The target was an OmpR/PhoB-type domain-containing protein: MHLAKGKEYHFLNFQLVPDQARLLRQGVDVPLAPKTLHFLCLLIHAGNAVVSRDRLFDVLWEGRAVSDESLAQVVAQCRRALGDSAAQQKVIKTVPKLGFRFVPELRVVSAEEPTQL

The starting binder was a nanobody, numbered sequentially along its chain: EVQLVESGGGVVQPGGSLRLSCAASGFTISDATMYWYRQAAGIERELIASIDTDGIIFYVDSVKGRFTISRDNSENTMYLQMNSLRAEDTGLYYCTAYVLVGSYGRIPYAFRYWGQGTLVTVSS

No experiment stands behind the structures or binding outcomes described here; all are computed predictions.

In round 1, predicted binding to the target was improved under F58→I. This CDR2 position had held a phenylalanine resting against target V28, whereas isoleucine lay against target R25 and Q26. Arginine and glutamine have polar tips on hydrocarbon stems, and a compact, branched side chain may have fitted along those stems better than a flat ring could. The change was carried forward.

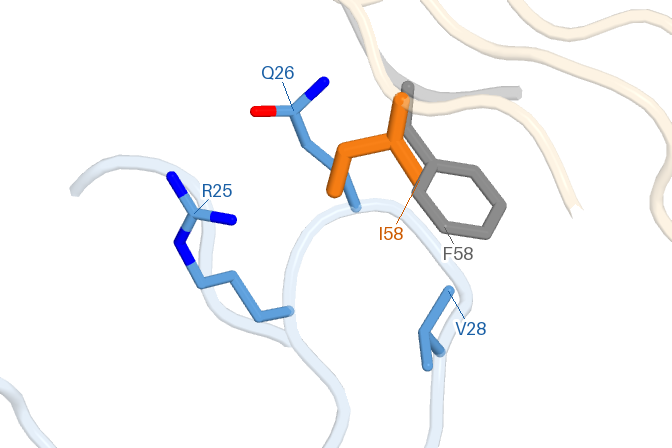
Binder change F58→I, with the old side chain in gray, the new one in orange, and target R25, Q26 and V28 in blue. Throughout, dashed lines are the polar contacts of just the one model drawn; the discussion ignores those that don't recur across predictions.

The takeaway for S50→H in round 2 was that predicted binding deteriorated sharply. Binder S50, also in CDR2, had formed hydrogen bonds to both the backbone and the side chain of target Q26. With histidine, the complex could not be modelled reliably. A ring probably could not occupy so close a position or reproduce the geometry of the small hydroxyl group. Serine was retained.

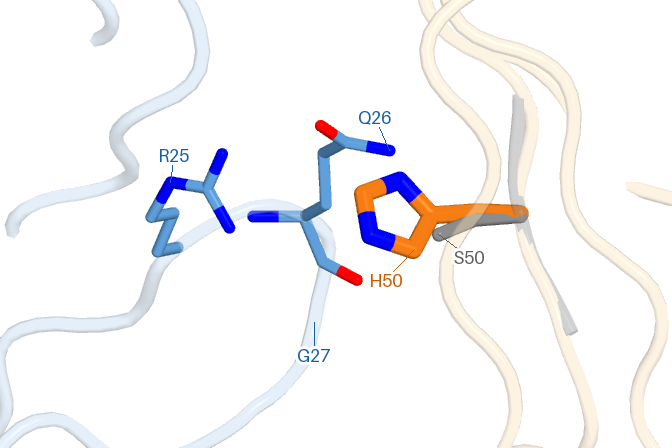
Binder change S50→H, laid onto the earlier design's pose, with target R25, Q26 and G27.

Once R112→P was introduced in round 3, the binder was predicted to hold the target far more loosely. Binder R112, in CDR3, had made no persistent contact with the target, and the variant had no dependable placement, so contacts did not explain the result. Proline restricts backbone rotation and lacks an amide hydrogen, and it may have distorted the neighboring stretch of CDR3 that did meet the target. Arginine stayed.

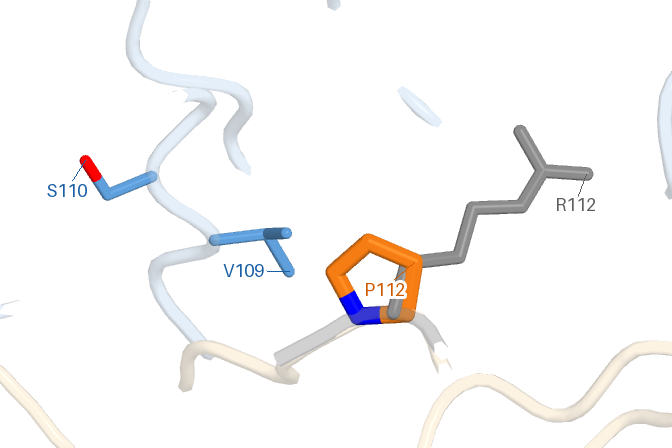
Binder change R112→P, laid onto the earlier design's pose, with target V109 and S110.

With Y109→S in round 4, the binder was expected to bind much less tightly. This CDR3 tyrosine had lain against target V108, S110 and P114, and without it no convincing bound arrangement emerged. Serine keeps a hydroxyl group but discards the ring, so the likely loss was a broad surface able to span several target residues. The change was dropped.

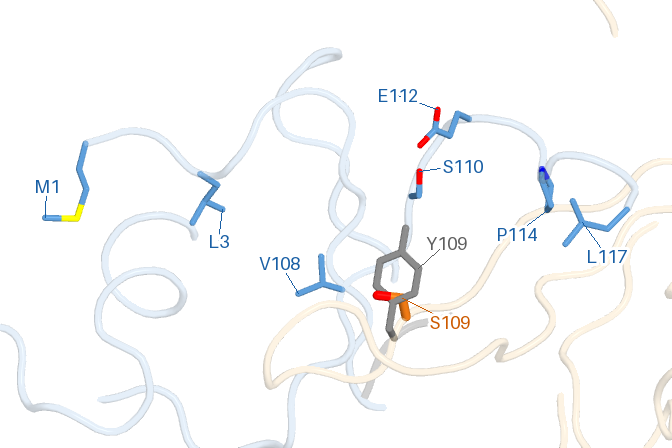
Binder change Y109→S among target residues including V108, S110 and P114.

In round 5, the binder bearing D52→L was predicted to engage the target far less tightly than the best design so far. Binder D52, in CDR2, had hydrogen-bonded to target N13 while resting against target Q26. The leucine variant could not be placed with confidence. Leucine branches at the same point as aspartate but ends in methyl groups, which presumably made poor partners for two polar amides. Aspartate was kept.

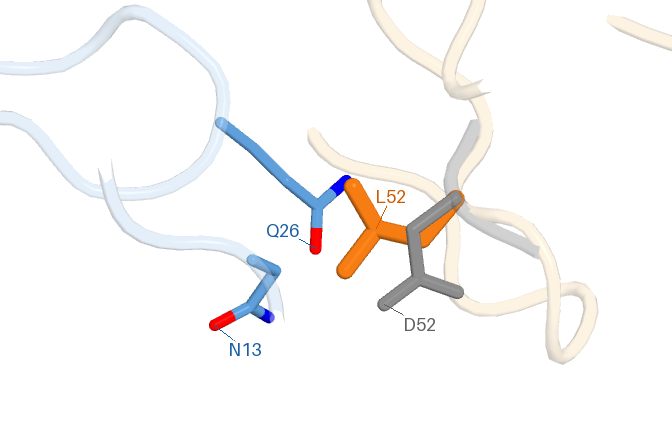
Binder change D52→L, laid onto the earlier design's pose, with target N13 and Q26.

Round 6 examined I58→N, and the prediction was greatly reduced binding. The binder's isoleucine had covered parts of target R25 and Q26, while the asparagine variant yielded no trustworthy model of the complex. The two side chains are not very different in length, which suggested that nonpolar surface mattered here, even beside polar target residues. Isoleucine remained.

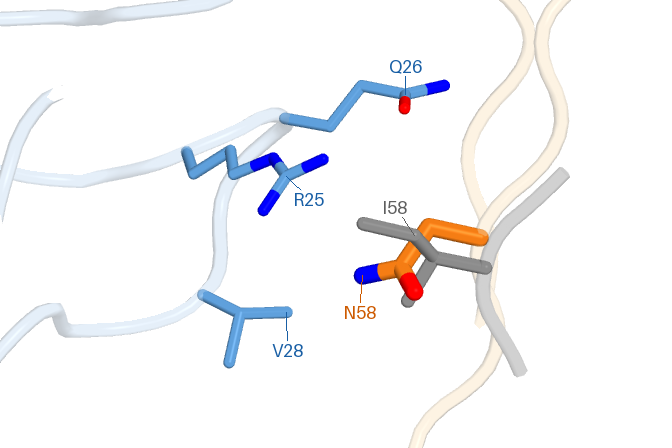
Binder change I58→N beside target R25, Q26 and V28.

Under D52→F in round 7, computed binding was severely impaired. Phenylalanine had no side-chain group to replace the hydrogen bond from aspartate to target N13, and its own contacts could not be established. Like leucine, it probably put an unsuitable nonpolar group beside target N13 and Q26, this time with added bulk. It was not retained.

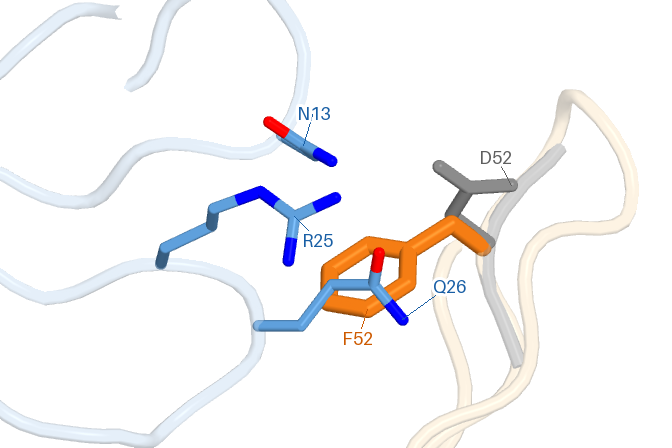
Binder change D52→F, laid onto the earlier design's pose, with target N13, R25 and Q26.

For S50→W in round 8, the result was a steep deterioration in predicted binding. The largest side chain replaced a serine that had sat close enough to bond to the backbone of target Q26, and no reliable complex resulted. As with histidine, crowding and the loss of the hydroxyl were both plausible causes. The design kept S50.

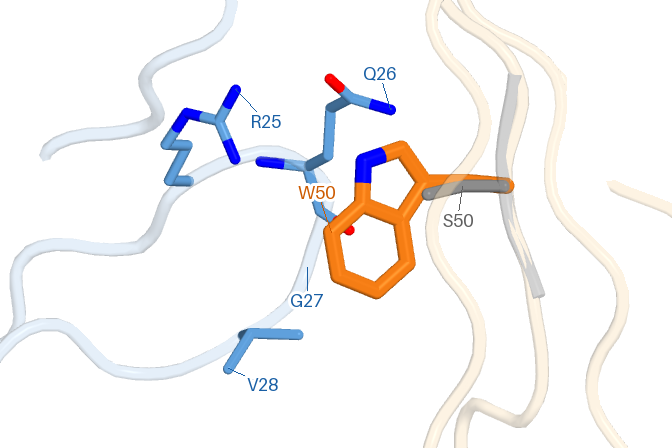
Binder change S50→W, laid onto the earlier design's pose, with target R25, Q26, G27 and V28.

Once L100→I was introduced in round 9, the binder was predicted to hold the target more tightly. Both side chains at this CDR3 position lay against target R107, so a change of partner did not account for the gain. Isoleucine branches nearer the backbone, which may have improved the fit along the arginine or favored an extended local conformation. I100 joined I58 in the best design so far.

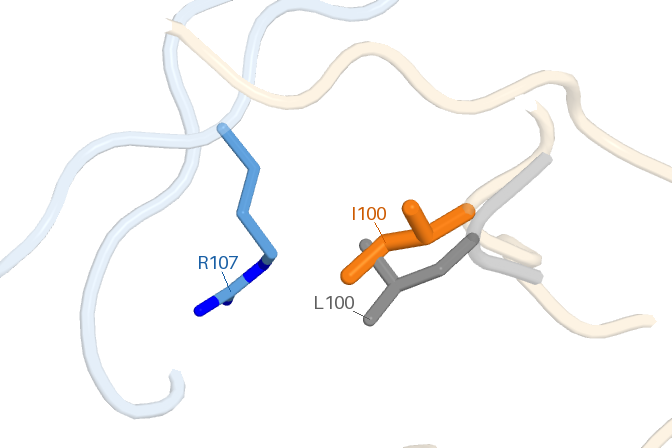
Binder change L100→I beside target R107.

With Y98→S in round 10, the binder was expected to bind far less tightly. The CDR3 tyrosine had bridged target H10 and V109, but serine reached only V109. Elsewhere, binder P108 gained contact with target R107, and binder R112 formed a salt bridge with target E8. These additions apparently could not compensate for a ring spanning two target strands; exposed salt bridges often contribute little because water competes for both charges. Tyrosine stayed.

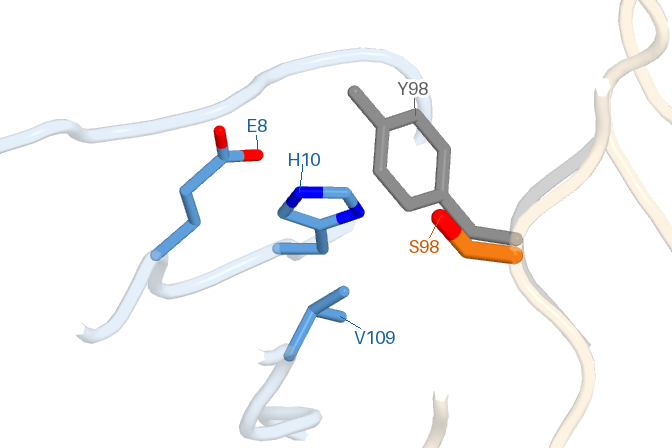
Binder change Y98→S with target E8, H10 and V109.

In round 11, the binder bearing I57→V was predicted to engage the target about as tightly as the best design so far. Either residue at this CDR2 position only grazed target Q26. Removing one methyl group therefore probably cost little at the interface while preserving a branched, nonpolar side chain. With no clear gain, I57 was retained.

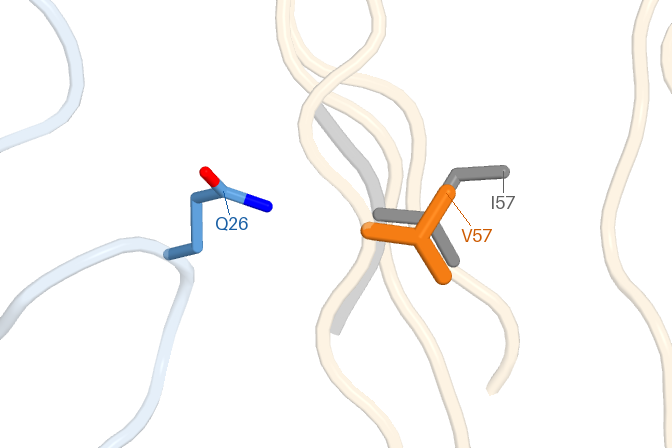
Binder change I57→V near target Q26.

Round 12 examined P108→S, and the prediction was enhanced binding. The CDR3 proline had made a backbone-to-backbone hydrogen bond with target V108. Serine kept it, added another with target L106, and settled against target R107, while binder R106 gained contact with target N48. Unlike proline, serine has a backbone amide hydrogen and readily adopts an extended shape, so it plausibly let CDR3 pair further along this target strand. S108 was carried forward with I58 and I100.

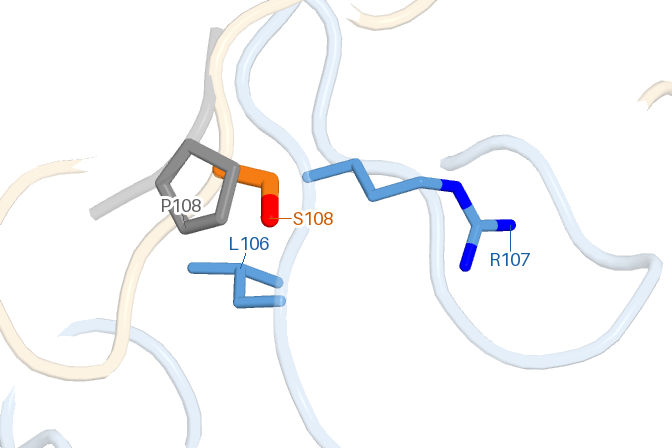
Binder change P108→S alongside target L106 and R107.

In round 13, I58→N was applied to the updated design, and predicted binding was strongly impaired. This time the contacts could be inspected. Asparagine exchanged the packing against target R25 and Q26 for a hydrogen bond to Q26. Meanwhile, binder S50 lost its bond to the target Q26 backbone, and binder D52 lost its bond to target N13, although a backbone bond appeared between binder R106 and target L106. Nonpolar packing at position 58 thus seemed to help align the neighboring polar contacts. The change was discarded.

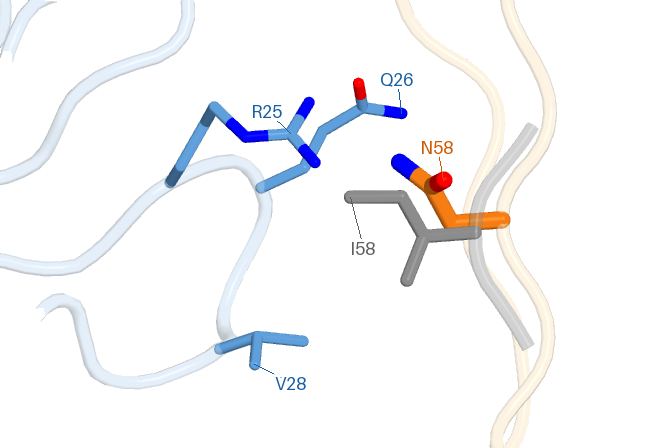
Binder change I58→N with target R25, Q26 and V28.

The takeaway for S50→I in round 14 was that modelled binding deteriorated greatly. Isoleucine lost both of the serine's hydrogen bonds to target Q26 and made no lasting contact of its own. Binder Y35, in CDR1, and D52 also came away from target Q26, and D52 no longer bonded to target N13. The backbone bond between binder R106 and target L106 appeared again, but the larger, nonpolar side chain seemed to have disrupted the whole cluster around target Q26. Serine was kept.

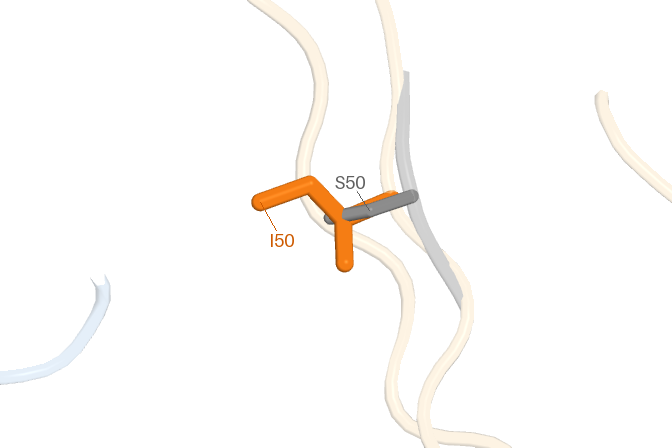
Binder change S50→I, with the old binder laid onto the new pose.

Once D52→E was introduced in round 15, the binder was predicted to hold the target much more loosely. Glutamate still touched target Q26 but lost the hydrogen bond and packing with target N13. Contacts from binder I58 to target R25 and from binder I107 to target V108 also disappeared, while new hydrogen bonds joined binder Y98 to target E8 and the backbones of binder R106 and target L106. Since the charge was unchanged, the extra methylene group was the likely difficulty. Aspartate remained.

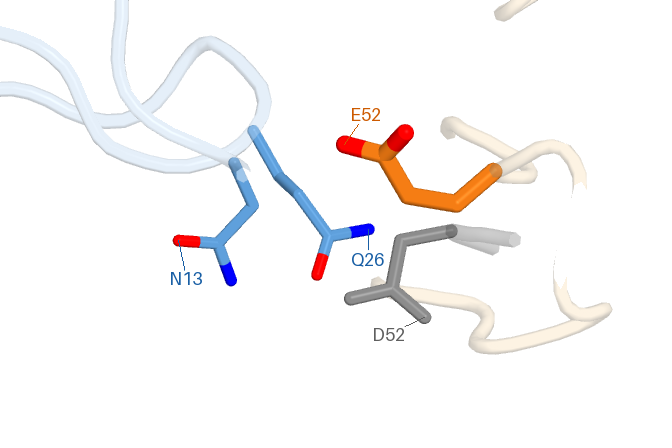
Binder change D52→E beside target N13 and Q26.

With I58→V in round 16, the binder was expected to bind about as tightly as before. Valine stayed against target Q26 but no longer reached target R25. Together with the phenylalanine and asparagine results, this suggested that a compact, nonpolar branch against target Q26 supplied most of the benefit of this position. The best design so far kept I58.

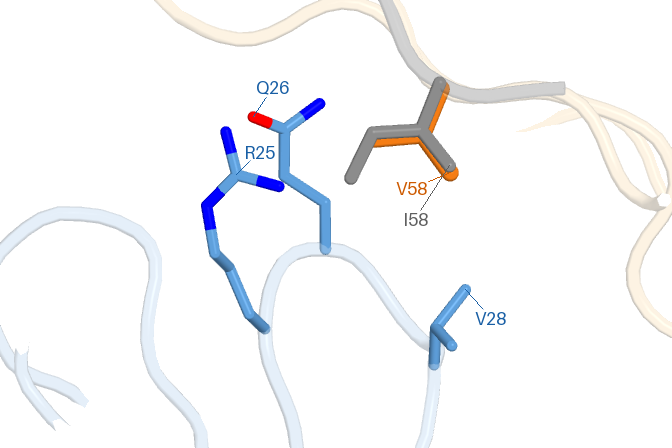
Binder change I58→V with target R25, Q26 and V28.

In round 17, the binder bearing D52→N was predicted to engage the target roughly as tightly as the best design so far. Asparagine gave up the contacts with target N13 and instead hydrogen-bonded to target Q26, against which it still lay. Binder T33 gained contact with target Q26, and binder Y113 touched and hydrogen-bonded to target E113, while binder I58 lost target R25. Neither a negative charge nor the particular bond to target N13 therefore seemed essential, provided the side chain was short and polar. D52 was retained.

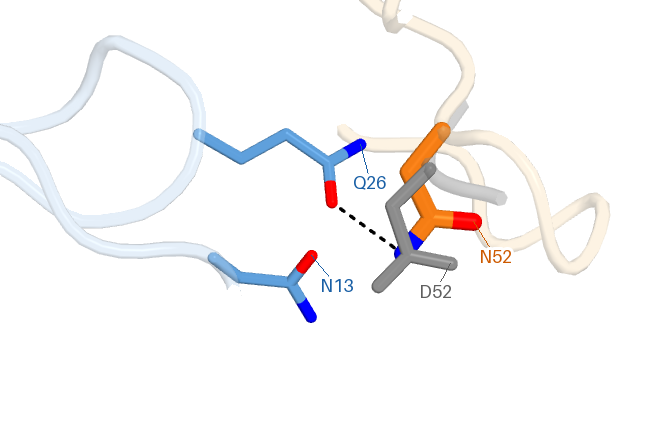
Binder change D52→N beside target N13 and Q26.

Round 18 examined S50→V, and the prediction was greatly reduced binding. Valine merely brushed target Q26, where serine had made two hydrogen bonds. As with isoleucine, binder Y35 and D52 lost their packing against target Q26, and D52 lost its bond to target N13. New hydrogen bonds from binder Y98 to target E8 and from binder R106 to target L106 did not compensate. Even a modest side chain seemed unable to replace serine, although added size and loss of the hydroxyl were never tested separately. The change was dropped.

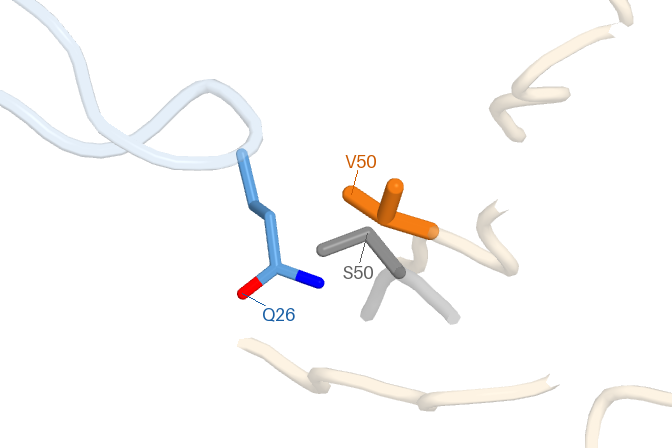
Binder change S50→V near target Q26.

The best design overall carried F58→I/L100→I/P108→S, had a confidently modelled interface, and was predicted to bind far better than the starting binder. Its sequence was: EVQLVESGGGVVQPGGSLRLSCAASGFTISDATMYWYRQAAGIERELIASIDTDGIIIYVDSVKGRFTISRDNSENTMYLQMNSLRAEDTGLYYCTAYVIVGSYGRISYAFRYWGQGTLVTVSS

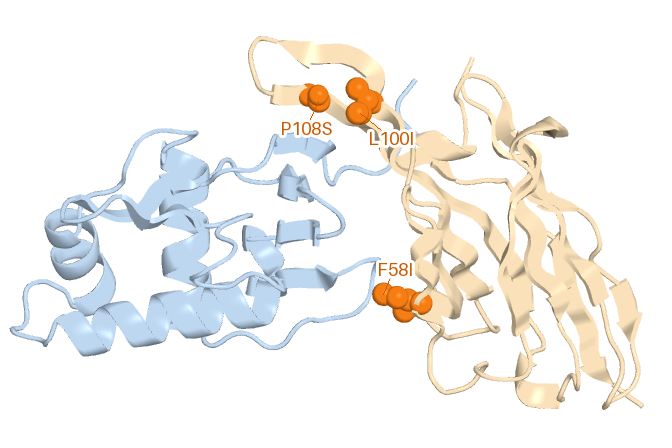
The whole final complex, with the target in pale blue, the binder in pale orange, and the side chains that differ from the start as orange spheres.

The predictions favored a binder that met this target at two patches. At the first, around the target's Q26 loop, binder Y35 lay against that glutamine, the backbone of binder I56 hydrogen-bonded to it, and framework residue L47 rested on target G27. Here the binder did best with a small hydrogen-bonding serine at 50, a short polar aspartate or asparagine at 52, and a compact nonpolar isoleucine or valine at 58. Larger or nonpolar residues at 50, longer or nonpolar residues at 52, and asparagine at 58 were the choices to avoid.

At the second patch, CDR3 ran along the target strand from L106 to S110, with binder S108 and A110 supplying backbone hydrogen bonds and binder I107 and F111 adding packing. The predictions favored serine over proline at binder position 108, isoleucine at 100 against target R107, and tyrosines at 98 and 109, covering target H10 and V109 and target V108 respectively. They disfavored shrinking either tyrosine to serine or placing proline at binder position 112. Across the series, extra hydrogen bonds or a salt bridge elsewhere did not rescue predicted binding when one of these central positions held an ill-suited side chain.